# Side chains at the interface of a minibinder and a DUF370 protein

The starting design is an 83-residue minibinder modelled against a DUF370 domain-containing protein from Eubacteriales.

Target: MNIYFYKIKIVWVIDLYLHLGGDEIVNIKDIVAIMDIEKTTLSPLTREFLKMAEEEGFIKTIIDGEIPKSFIVAYKNGMQVIYLSPLSVTTLYRRYKKLEMLRRQAIG

Starting design: MKEFSIEEIEKYLKALKKLEKIAEKEGDKEALLEILYLKIVLNQMKIIAEAKKKGLPYNEENFLPGEGFYKLLEKFIEEAKKQ

The binder's second helix lies across the target's F49 and M52. A short binder strand and its flanking residues make backbone hydrogen bonds along the target's I31 to D36, and the third helix begins near the target's R103.

All structures and binding outcomes here are computed, not measured. Each variant mutates the baseline, the best design so far.

1. Binder K29 touches target E56, and binder L36 rests against target F49 and M52. Does changing K to H at position 29 and L to D at position 36 improve or spoil binding? It is predicted to spoil it badly. H29 has no steady partner, D36 only grazes the leucine's partners, and binder Y37 loses its hydrogen bond to target Y75. A carboxylate probably suits this oily patch poorly, though either mutation could contribute.

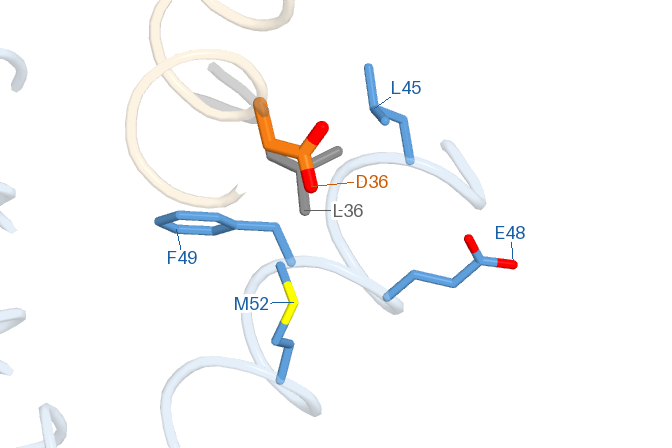
L to D at binder position 36 beside target F49 and M52, with the old side chain gray, the new one orange and target residues blue. These views use one predicted model apiece and draw its polar contacts as dashes; the text follows the consensus of the predictions, so the two can differ.

2. Binder L33 contacts target F49, M52, A53 and F58. After L to T at position 33, is binding more or less avid? Less avid, the prediction suggests. Threonine keeps F49 and F58 and meets target Q80, but loses M52 and A53. It seems too short and polar to fill the hydrophobic site.

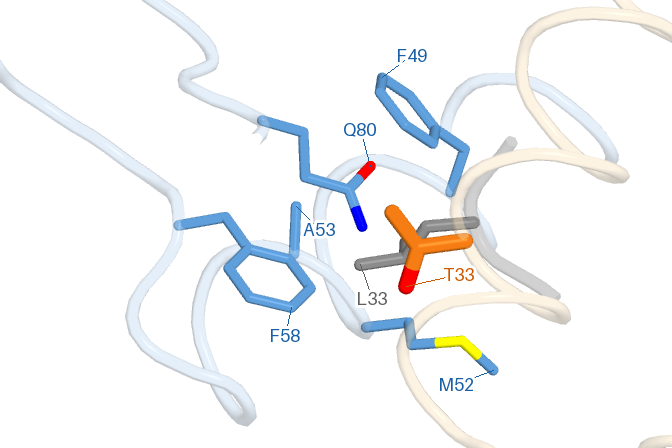
L to T at position 33, with target F49, M52, A53 and F58.

3. Binder L36 touches target F49 and M52, while binder L64 lies against target I34, Y93 and Y96. What follows from L to M at position 36 with L to F at position 64? Predicted binding strengthens, and this becomes the baseline. Methionine adds target L45 and E48, and phenylalanine adds V89 while keeping the backbone hydrogen bond to I34. Both plausibly bury more surface, but their shares cannot be separated.

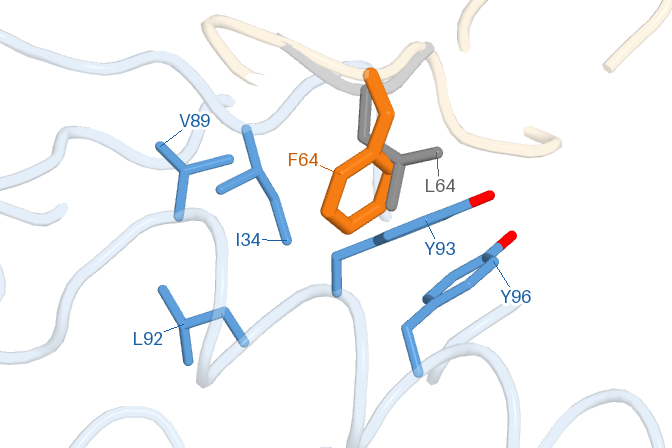
L to F at position 64, with target I34, V89, Y93 and Y96.

4. Binder F64 sits among target I34, V89, Y93 and Y96, and binder G66 makes a backbone hydrogen bond to target V32. Is F to H at position 64 with G to W at position 66 a good idea? A bad one: predicted affinity drops sharply. The binder adopts a different pose, with W66 against target L45, E48, F49 and M52, and H64 skimming M52 and E56. The original strand pairing may not accommodate these two together.

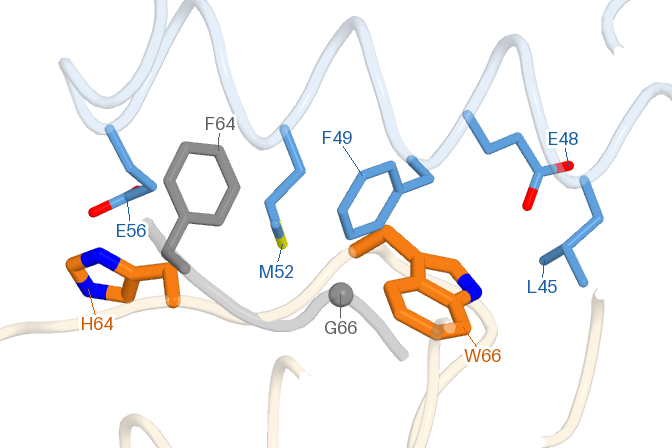
F to H at position 64 and G to W at position 66, with the old binder laid onto the new pose near target L45, F49, M52 and E56.

5. Binder G66 pairs with the backbone of target V32. Does G to I at position 66 alone bind more tightly than the baseline? No, it is predicted to bind far less tightly. Isoleucine touches target I31, V32 and Y96, but the backbone bond disappears. The loop probably needs glycine's small size or conformational freedom.

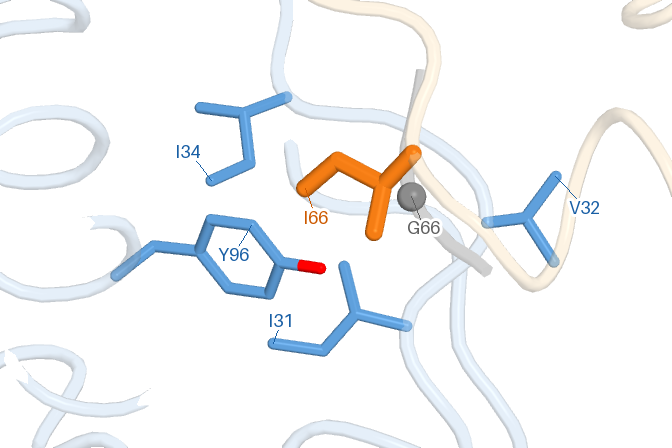
G to I at position 66, with target I31, V32 and Y96.

6. The ring of binder F64 meets target I34, V89, Y93 and Y96. Does F to S at position 64 improve recognition? No, modelled recognition worsens greatly. Serine preserves the backbone bond to I34 but otherwise reaches only Y93, so the loss likely comes from vacating a hydrophobic pocket.

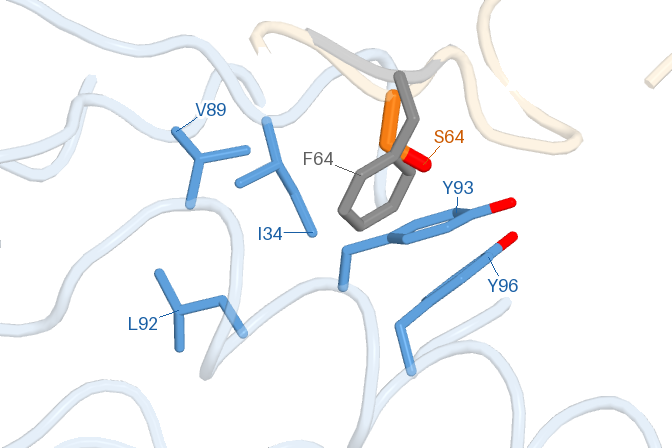
F to S at position 64, with target I34, V89, Y93 and Y96.

7. Binder M36 spans target L45, E48, F49 and M52. Binder E67 touches target K29, forms a salt bridge with R103 and hydrogen-bonds to Y96 through its backbone. Do M to N at position 36 and E to N at position 67 help or harm binding? They are predicted to harm it severely. Neither asparagine makes more than glancing contact. Lost hydrophobic burial and lost charge pairing may both matter, and a new salt bridge from binder K29 to target E56 does not compensate.

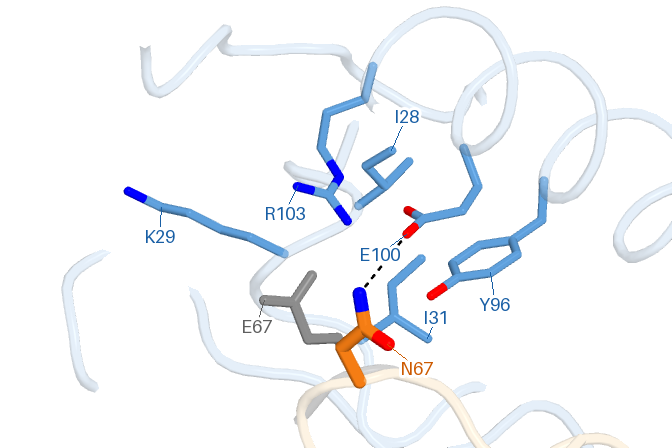
E to N at position 67, with target K29, Y96, E100 and R103.

8. Binder F64 still occupies the pocket of target I34, V89, Y93 and Y96. After F to I at position 64, is binding more or less avid? Less avid, by prediction, though the drop is milder than with serine. Isoleucine keeps the same partners, so contacts explain little. Binder E67 loses its bond to Y96, and a flat ring may simply fit the tyrosines better.

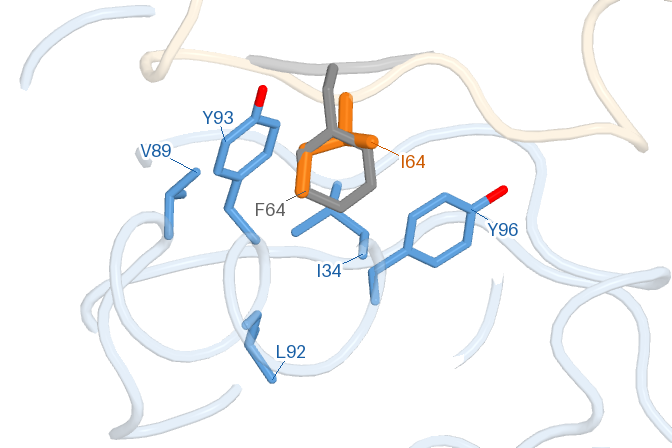
F to I at position 64, with target I34, V89, Y93 and Y96.

9. Binder E30 only brushes target Q80. What consequence does E to K at position 30 have? Essentially none for predicted binding, so the baseline stays. Lysine is equally peripheral, which probably makes the charge unimportant. Binder E67 again loses its bond to target Y96, suggesting that bond is dispensable.

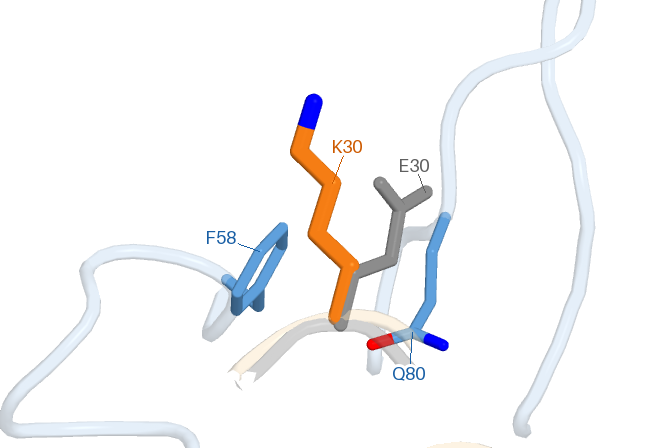
E to K at position 30, with target F58 and Q80.

10. Binder E34 hydrogen-bonds to target Y75, while binder N62 touches target K39 and pairs with the backbone of D36. Is E to S at position 34 with N to S at position 62 a good idea or a bad one? Neither: predicted binding holds steady, and the baseline is retained. S34 bonds to target Q80 instead, and S62 keeps both contacts, as expected where the hydrogen bond uses the main chain.

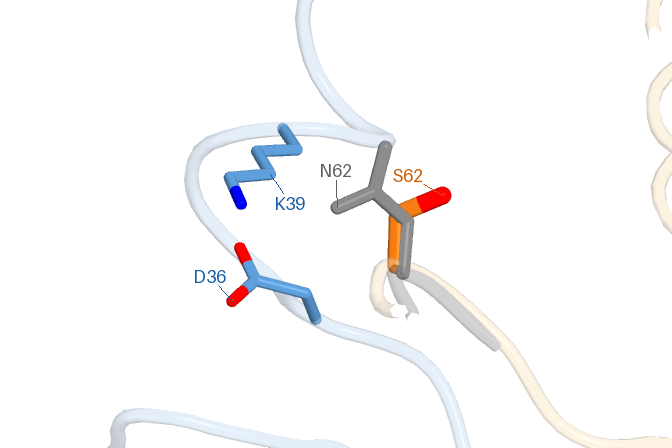
N to S at position 62, with target D36 and K39.

11. Binder G68, early in the third helix, makes a backbone hydrogen bond to target I31. Does G to L at position 68 bind more tightly than the baseline? Yes, it is predicted to, and it becomes the new baseline. Leucine trades that bond for contact with target D30, V32 and Y75. Elsewhere, binder Q44, E61 and L72 gain contacts with target T40, T90 and V32, respectively. Leucine likely covers unused surface and may also steady the helix.

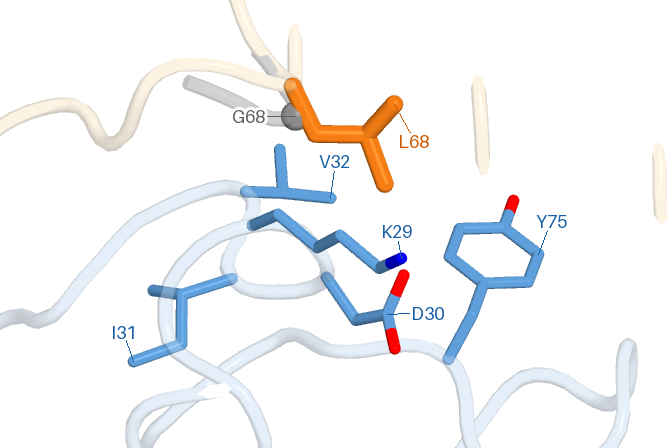
G to L at position 68, with target D30, I31, V32 and Y75.

12. Binder L33 sits against target F49, M52, A53 and F58, and binder K39 touches target L45. Do L to K at position 33 and K to E at position 39 improve recognition? No, computed recognition worsens. K33 gains a salt bridge to target E56 but loses F49 and A53, while E39 nearly lets go of L45. As with threonine, position 33 seems to miss its leucine, although E39 may share responsibility.

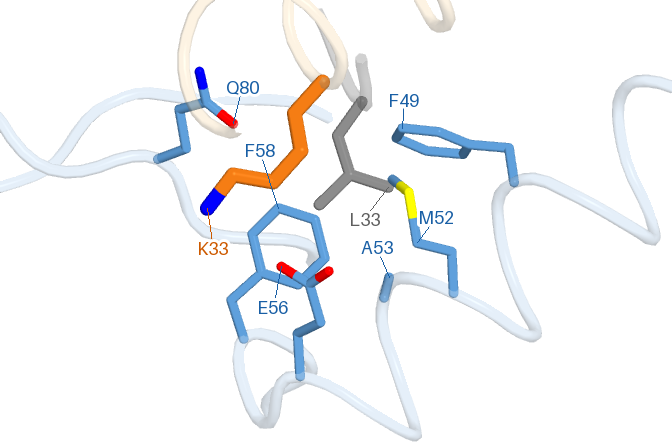
L to K at position 33, with target F49, M52, A53 and E56.

13. In this baseline, binder F64 contacts target I34, L92, Y93 and Y96, and binder L68 covers target D30, V32 and Y75. Do F to I at position 64 and L to A at position 68 improve or spoil binding? They are expected to spoil it. Isoleucine loses L92, and alanine loses Y75 despite restoring the backbone bond to target I31. The isoleucine was already unfavorable alone, so alanine's effect is uncertain.

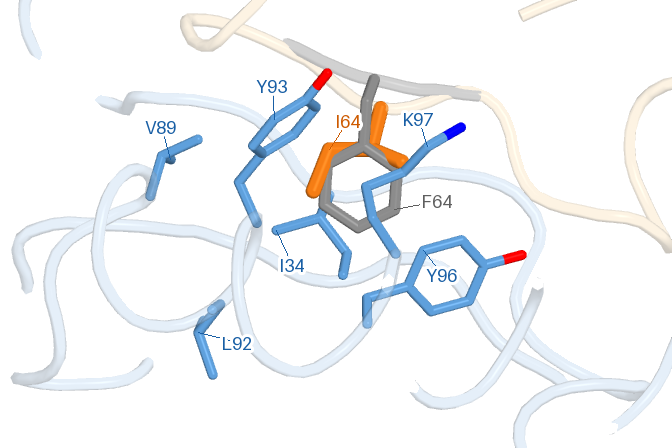
F to I at position 64, with target I34, L92, Y93 and Y96.

14. Binder L32 lies just within reach of target M52, as binder N59 does of target K39. After L to M at position 32 and N to D at position 59, is binding more or less avid? Apparently neither: the prediction is about level, and the baseline stands. M32 settles against M52 and D59 forms a salt bridge with K39. These edge contacts may be too exposed to add much.

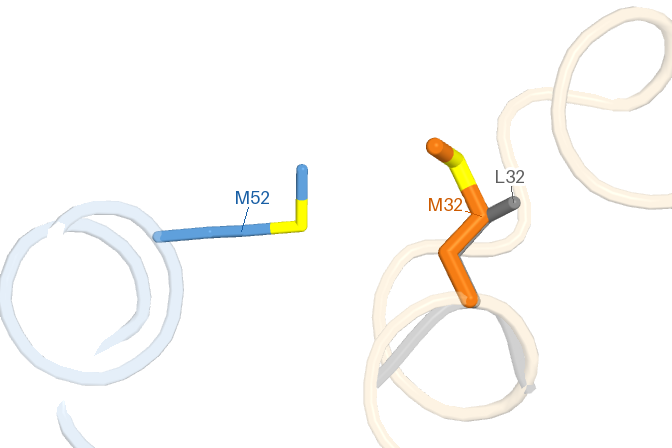
L to M at position 32, with target M52.

15. Binder N43 skims target L45, and binder L72 touches target V32. What comes of N to R at position 43 with L to F at position 72? Predicted binding is essentially unchanged, so neither is kept. Arginine leans on L45 and phenylalanine adds target Y75. Both partners already have binder contacts, perhaps leaving little to gain.

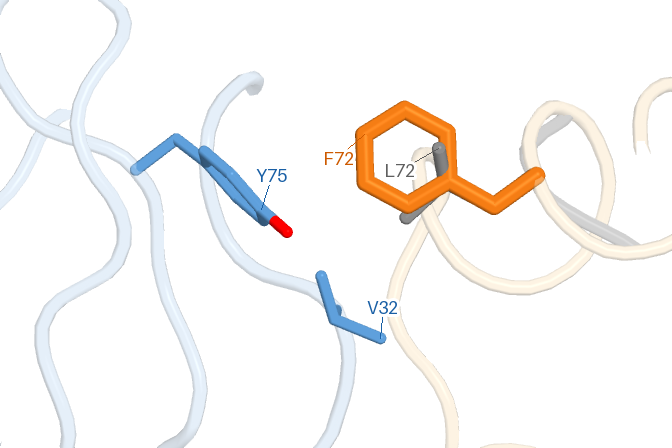
L to F at position 72, with target V32 and Y75.

16. Binder Y37 contacts target V32, F49 and V73 and hydrogen-bonds to Y75, while binder I40 nestles among target M35, L45, T46 and F49. Is Y to F at position 37 with I to R at position 40 a good idea? No, predicted binding drops. F37 gains hydrophobic neighbors but loses the hydrogen bond. R40 bonds to T46 but gives up L45 and F49. Charge in this nonpolar site is a plausible cause, though the missing hydroxyl could also count.

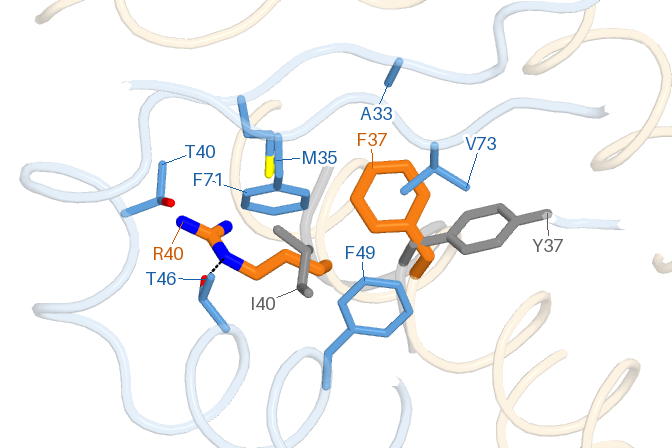
Y to F at position 37 and I to R at position 40, with target M35, T46, F49 and V73.

The best design is variant 11, carrying L to M at position 36, L to F at position 64 and G to L at position 68. It is predicted to bind far better than the start, with a confidently modelled interface.

Final design: MKEFSIEEIEKYLKALKKLEKIAEKEGDKEALLEIMYLKIVLNQMKIIAEAKKKGLPYNEENFFPGELFYKLLEKFIEEAKKQ

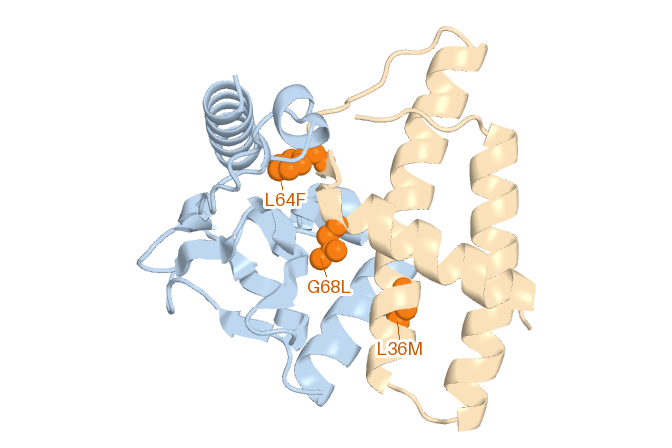
The final complex, with the target pale blue, the binder pale orange and side chains that differ from the start as orange spheres.

The predictions favor hydrophobic side chains over the target's L45, F49 and M52 patch, supplied by binder L33, M36 and I40, with Y37 alongside bonding to target Y75. They favor phenylalanine at binder position 64 against target Y93 and Y96, glycine at 66 to preserve backbone pairing, and leucine at 68 over target V32 and Y75. Binder E67 opposite target R103 looks worth keeping, though it was never changed alone.

Binder positions 30, 32, 34, 43, 59, 62 and 72 appear tolerant of the mutations tried. The predictions argue against bulk at 66, a smaller side chain at 64, and polar or charged residues at 33, 36 and 40, with the evidence for the last two coming only from paired mutations.